Q: An arginine stands among the many nonpolar side chains of this helical site. It belongs to the target, a mycothiol-dependent maleylpyruvate isomerase metal-binding domain-containing protein from Actinomycetota.

The target sequence is: MTSQDDYVAASIIFGQQLMELADDEWFFSTPCPEWDVRTIVAHVILGEAMFVDLLKGGVIESFTDIDVSILGPNPIATWRGTAVAAIDVASQQEVETKKYEHPLGNIDGTTIIGLRVTENLVHASDIAQACGRRIELPNELADRCLDFWAPLTDALSASDMIGDPVMPPEDASPGIRLLCLMGREINFLP

The starting minibinder, 89 residues long, is: MLTRRENFVFFALYAFFFILKRHYGDDDYTLTIDEDGDEVTLRRRDGATFRVVLDGDARDPLEEFVARFFENPDDAEPLFDRLFSRRRR

Computed backbone of the complex, before any changes:
């Protein structure tokens, strides 16, 4: 299983949440403070577009505000276009060894892809939770994300830029552990 | 113009065939959309072809796509289990 395979799986999981949104659910508050569902979707689309630009040789610019107008008149079609473009650039063979200038430093393409995998999974859960649904993240995919973050969380936890992890329940699934690592408080039901 | 469900089904098909190409090589597969834009055809090296109709009112398009793919189970089953393991019924 490669990071590109994981990215594809995570994108499908996120896309399912978009397909299932009712029209009024786009305006629901989410676990992300100050972000409604449409803002999360715009954030994910913007992140995919920046990922595409970076891998094509561009430069990621710092963002300040999320402009939901990027969704356009058909948000899922907008998402599909950027997600397809992201898969295309991720498929290039040099991505696995090439380093890119990213806000987190000069990091390789597989690390950048791992960030996108996590973004898609966690925000799919945020959308589902905002809409009163609970999704189960695939155990093996979530475990690989936890392994991806293990060497990184110590460096990032020394910074105030990322919120504090939440303690997971004692028998939490890998998906719940990942969500808790990313600061999500998830009600655990049998 | 595609509905919400048809946009997702198109992406799911694109993503799934991306995984197949990675495991079997680029020149082993062809993915085409017909001129009307509502059917997708996959052609494998062994001559097998599969057709999926993009339909806004179809059942869960991911489950239907997976069911058609399992008509050739030898190489696909591990990919299905890795990608879609939560949808067993």

How do they meet?

A: All structures and binding outcomes here are computed, not measured. The binder's first helix lies along the target, with Asn7 at that arginine, Arg80, and Phe8, Phe11, Tyr14 and Phe18 against the neighboring surface. Each round edits the best binder so far, the parent sequence.

Q: Binder Asn7 touches target Ile76 and Ala77 and hydrogen-bonds to Arg80, while binder Ala67 has no steady contact. Would you expect Asn7Asp with Ala67Asp to loosen the hold?

A: Yes, the predicted hold loosens. The variant cannot be placed reliably, and neither edit can be singled out.

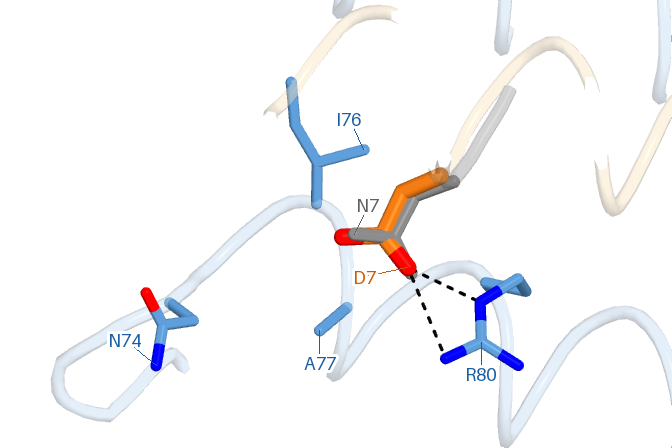
Asn7Asp near target Ile76, Ala77 and Arg80, with the old side chain gray, the new one orange and target residues blue. These views use one predicted model apiece and draw its polar contacts as dashes; the discussion ignores those that don't recur across predictions.

Q: Binder Phe8 rests on target Ile12, Gly15, Gln16 and Met19, and binder Phe18 on target Gln4, Val8, Ile87 and Ser91. Is Phe8Asn with Phe18Ala likely to gain or lose affinity?

A: It is predicted to lose a great deal, and its placement is uncertain. Removing both rings probably sacrifices much nonpolar burial.

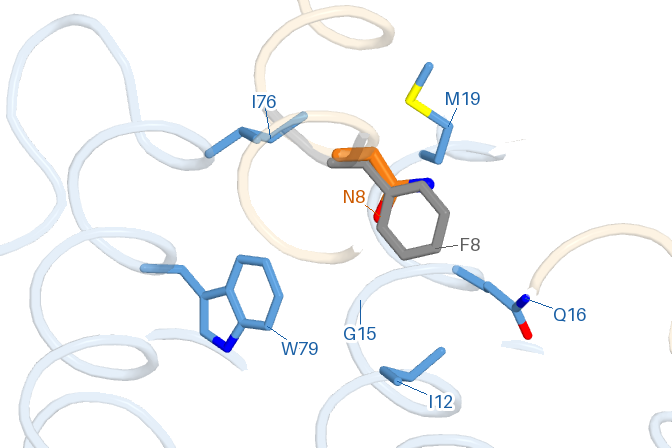
Phe8Asn near target Ile12, Gly15, Gln16 and Met19.

Q: Asn7Thr replaces the amide at target Arg80, and Leu62Tyr changes a residue without steady contact. Would this bind better or worse than the parent sequence?

A: Far worse, by prediction, with no dependable pose. Threonine may lack the amide's reach, though Tyr62 could also contribute.

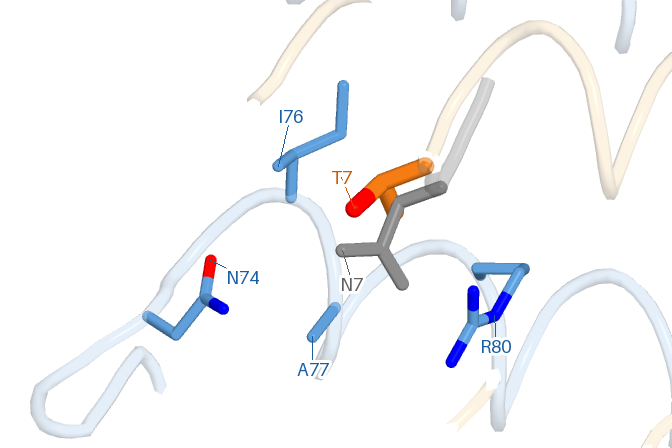
Asn7Thr near target Ile76, Ala77 and Arg80.

Q: Would Asn7Asp alone, at that same target arginine, loosen the hold?

A: Yes, the modelled hold loosens sharply, and no clear pose emerges. Opposite charges look well matched, but this position seems to prefer the neutral amide.

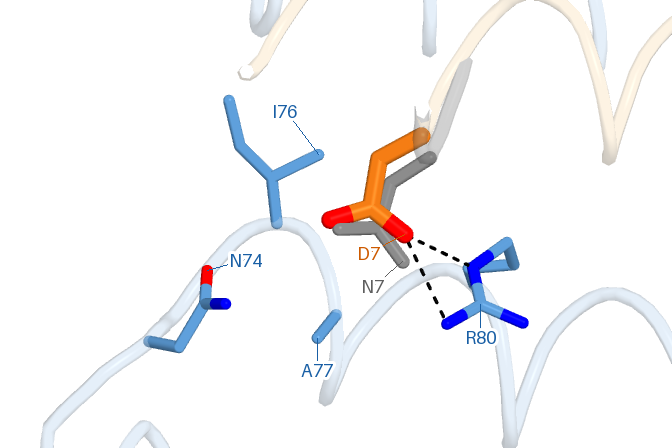
Asn7Asp beside target Asn74, Ile76, Ala77 and Arg80.

Q: Asn7Ile and Phe18Thr alter the contacts at target Arg80 and around target Ile87. Is affinity likely to rise or fall?

A: It is expected to fall, and the placement is again doubtful. Isoleucine's side chain cannot hydrogen-bond and threonine covers less than a ring, so either could matter.

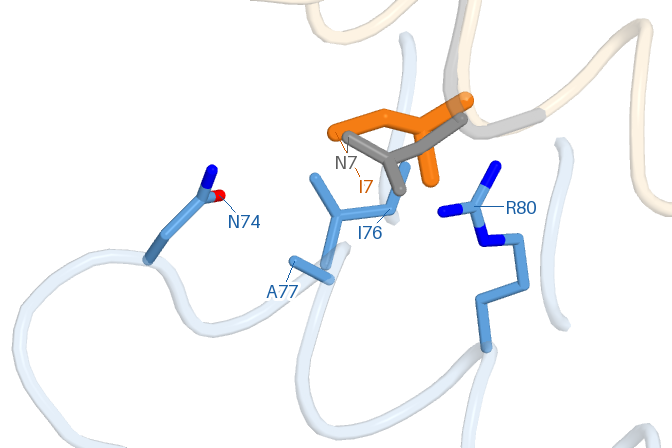
Asn7Ile near target Ile76, Ala77 and Arg80.

Q: Binder Phe11 sits among target Ser11, Ile12, Trp79, Ala83, Val84 and Ile87. Would Phe11Leu, with Asn7Asp at target Arg80, bind better or worse?

A: Much worse in the prediction, without a trustworthy pose. Leucine may underfill the space, but Asn7Asp does comparable harm alone.

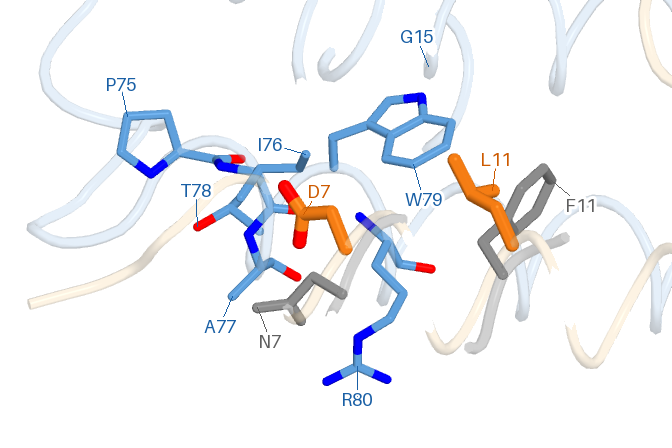
Phe11Leu and Asn7Asp near target Ile76, Trp79 and Arg80, with the variant laid onto the earlier pose.

Q: Binder Arg82, in the third helix, and Arg86, in a loop, make no steady contact. Would Arg82Thr with Arg86Ala loosen the hold?

A: No, the predicted hold tightens, and this becomes the parent sequence. Thr82 meets target Ile12 and Ile13, while Ala86 stays clear. Binder Leu79 gains target Val8 and Ala9, and binder Ile19 reaches target Asp5. Shedding long, charged side chains may let the third helix settle on this nonpolar patch.

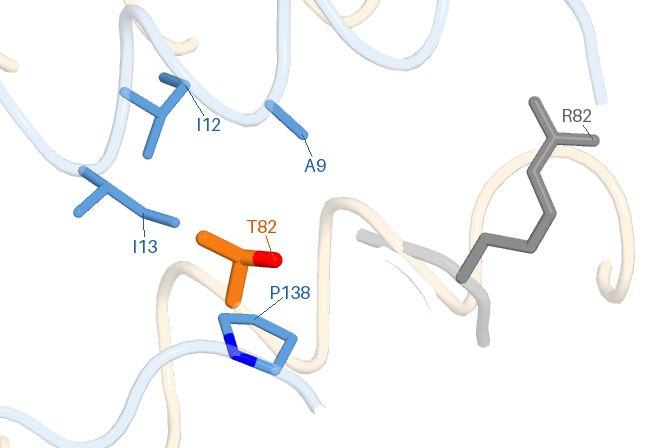
Arg82Thr near target Ala9, Ile12 and Ile13, with the old binder laid onto the new pose.

Q: Binder Asn7 still hydrogen-bonds to target Arg80. Is Asn7Asp likely to gain or lose affinity in this background?

A: It is predicted to lose. Asp7 keeps target Ile76 and Ala77 and forms a salt bridge with Arg80. The contacts do not explain the loss, though stripping water from a carboxylate may cost more than the pairing repays.

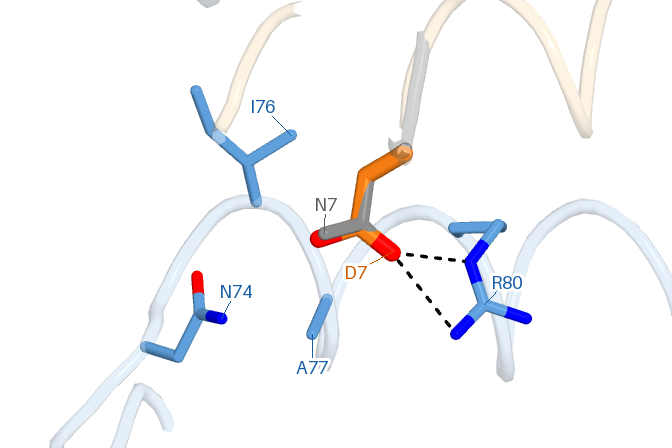
Asn7Asp with target Ile76, Ala77 and Arg80.

Q: Binder Met1 only grazes target Asn74. Would Met1Ile bind better or worse?

A: About the same, as modelled, so the parent sequence stays. Ile1 is just as peripheral, which probably explains it.

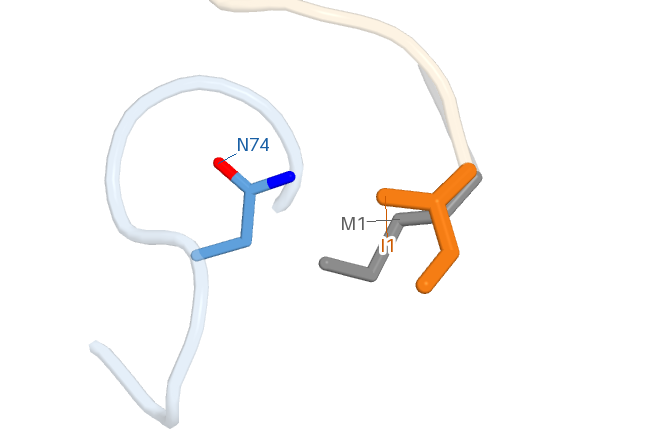
Met1Ile beside target Asn74.

Q: Binder Arg22 hydrogen-bonds to target Thr2, touches Gln4 and forms a salt bridge with Asp5. Would Arg22Lys loosen the hold?

A: No, the computed hold is about unchanged, and Arg22 stays. Lys22 merely leans on target Asp5, suggesting that those polar bonds add little.

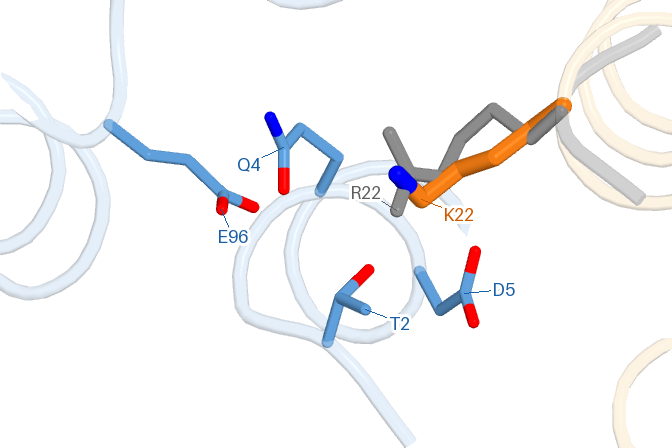
Arg22Lys near target Thr2, Gln4 and Asp5.

Q: Binder Tyr14 touches target Val84 and Ile87 and hydrogen-bonds to Asp88, with binder Phe18 also on Ile87. Assess whether Tyr14Arg with Phe18Met gains or loses affinity.

A: It is expected to lose, and the binder shifts. Arg14 hydrogen-bonds to target Ser11 and touches Ala83 and Ile87, while Met18 meets target Gln4, Asp5, Val8 and Ser91. Binder Ile19 and Leu79 lose their recent gains. The flexible replacements may set the helix's position less well than the rings.

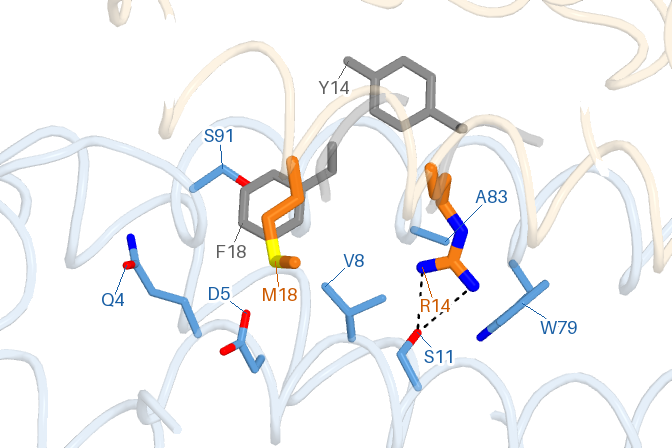
Tyr14Arg and Phe18Met near target Val8, Ser11, Ala83 and Ser91.

Q: Binder Leu79 covers target Val8, Ala9 and Ile12, and binder Phe18 also touches Val8. Would Phe18Asp with Leu79Tyr bind better or worse?

A: The prediction is far worse. Asp18 touches target Ile87 and hydrogen-bonds to Ser91, but Tyr79 has no steady contact, and binder Thr82 leaves target Ile13. A charge beside nonpolar surface and a bulkier residue at 79 may both fit badly.

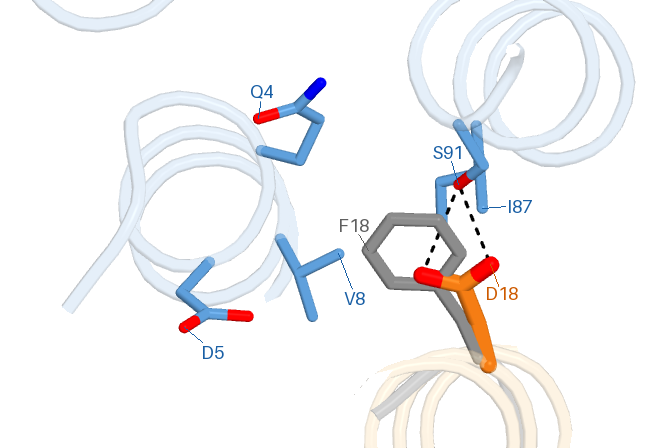
Phe18Asp near target Val8, Ile87 and Ser91.

Q: Binder Arg4 touches target Ile76 and hydrogen-bonds to the Leu21 backbone, while binder Phe18 spans target Gln4, Val8, Ile87 and Ser91. Would Arg4Lys with Phe18Ile loosen the hold?

A: No, it is predicted to tighten, and both edits enter the parent sequence. Lys4 keeps the old contacts and adds target Met19, including a backbone hydrogen bond. Ile18 rests on target Ile87, Asp88 and Ser91, and binder Arg22 also reaches Ser91. A compact nonpolar residue may suit position 18, but the credit cannot be divided.

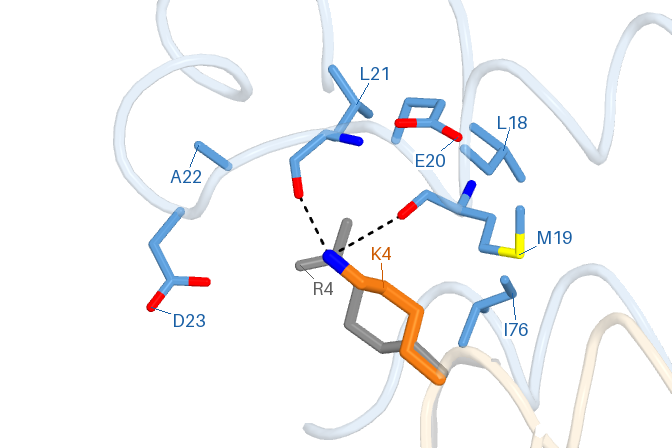
Arg4Lys near target Met19, Leu21 and Ile76.

Q: Binder Arg5 lies against target Met19. Is Arg5Glu likely to gain or lose affinity?

A: It is predicted to gain, and is carried forward. Glu5 still touches target Met19, while binder Lys4 loses its hydrogen bonds to the target backbone and binder Asn7 leaves target Ile76. These contacts do not explain the gain. Glutamate may stabilize the start of the helix, where negative charge is generally favorable.

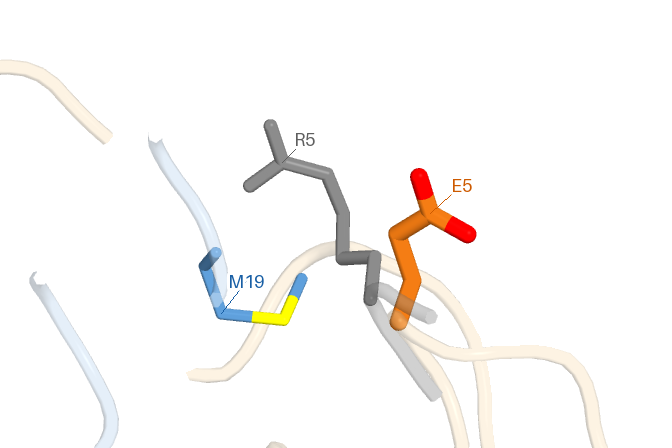
Arg5Glu beside target Met19.

Q: Binder Asn7 now meets target Ala77 and Arg80, and binder Ile33, in a strand, has no steady contact. Would Asn7Asp with Ile33Leu bind better or worse?

A: Far worse, as computed. Asp7 forms its salt bridge, Leu33 stays off the target, and binder Lys4 regains its hydrogen bonds. However, binder Leu2 loses a backbone hydrogen bond to target Asn74, Phe10 leaves target Val84, and Leu79 leaves target Ile12. The fit may be disturbed well beyond the edits.

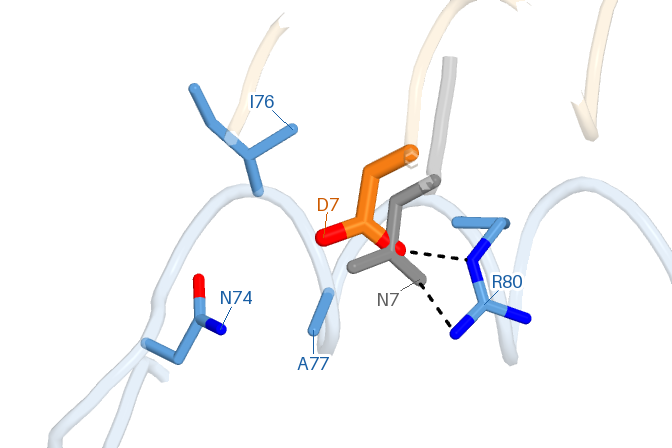
Asn7Asp near target Asn74, Ala77 and Arg80.

Q: Neither binder Ala67, in the second helix, nor Arg88, in the tail, steadily touches the target. Would Ala67Asp with Arg88Gly loosen the hold?

A: Yes, markedly, in the prediction. Neither new residue makes steady contact, but the binder shifts, giving up contacts with target Asp5, Val84 and Ser91. The effect seems indirect, perhaps through aspartate unsettling its helix.

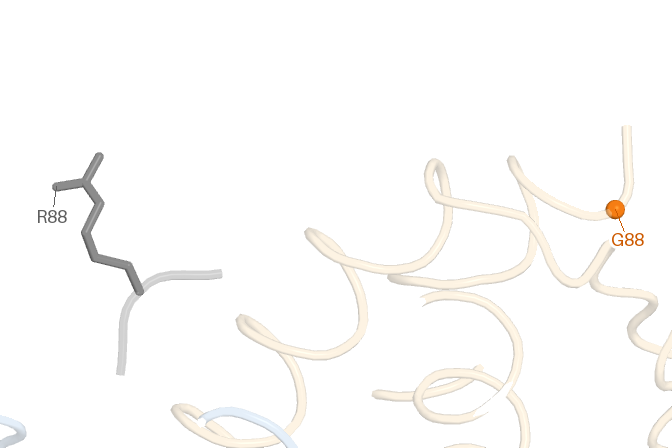
Arg88Gly, with the old binder laid onto the new pose and no target residue close enough to draw.

Q: With binder Asn7 hydrogen-bonded to target Arg80, is Asn7Asp alone likely to gain or lose affinity in this parent sequence?

A: A large loss is predicted. Asp7 touches target Ile76 and forms the salt bridge, but binder Leu2 and Leu79 again let go of target Asn74 and Ile12. Those losses evidently do not require Ile33Leu, and the ion pair does not appear to compensate.

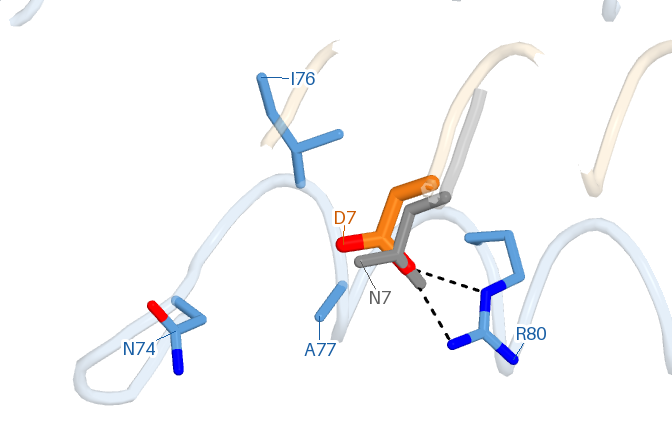
Asn7Asp amid target Asn74, Ile76, Ala77 and Arg80.

Q: Which design is best overall?

A: The one carrying Arg4Lys, Arg5Glu, Phe18Ile, Arg82Thr and Arg86Ala. It is predicted to bind far better than the start, with a confidently modelled interface.

Its sequence is: MLTKEENFVFFALYAFFIILKRHYGDDDYTLTIDEDGDEVTLRRRDGATFRVVLDGDARDPLEEFVARFFENPDDAEPLFDTLFSARRR

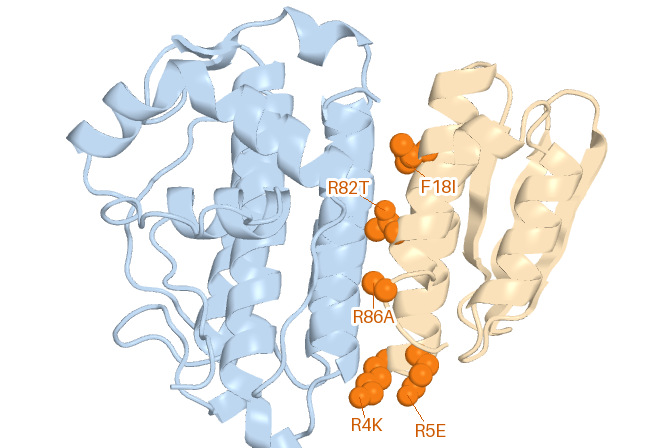
The final complex, with the target pale blue, the binder pale orange and side chains that differ from the start as orange spheres.

Q: What does this target want from a binder?

A: The predictions favor a helix with aromatic residues at 8, 10, 11 and 14, covering the target's surface around Met19, Trp79, Val84 and Ile87, though none is varied alone. Binder Tyr14 also hydrogen-bonds to target Asp88, and nonpolar Ile18 continues the contact to target Ser91. The best design adds Leu79, Thr82 and Leu83 from its third helix, covering the patch formed by target Val8, Ala9, Ile12 and Ile13.

At target Arg80, the predictions favor neutral asparagine in binder position 7, even though binder Glu35 pairs with the same arginine from a loop. Glutamate is preferred to arginine at 5, lysine at 4 accompanies a gain, and positions 1 and 22 tolerate conservative edits.

They argue most clearly against aspartate at 7. Paired edits also caution against small or charged residues at 18, tyrosine at 79, and assuming that positions off the interface are free to change.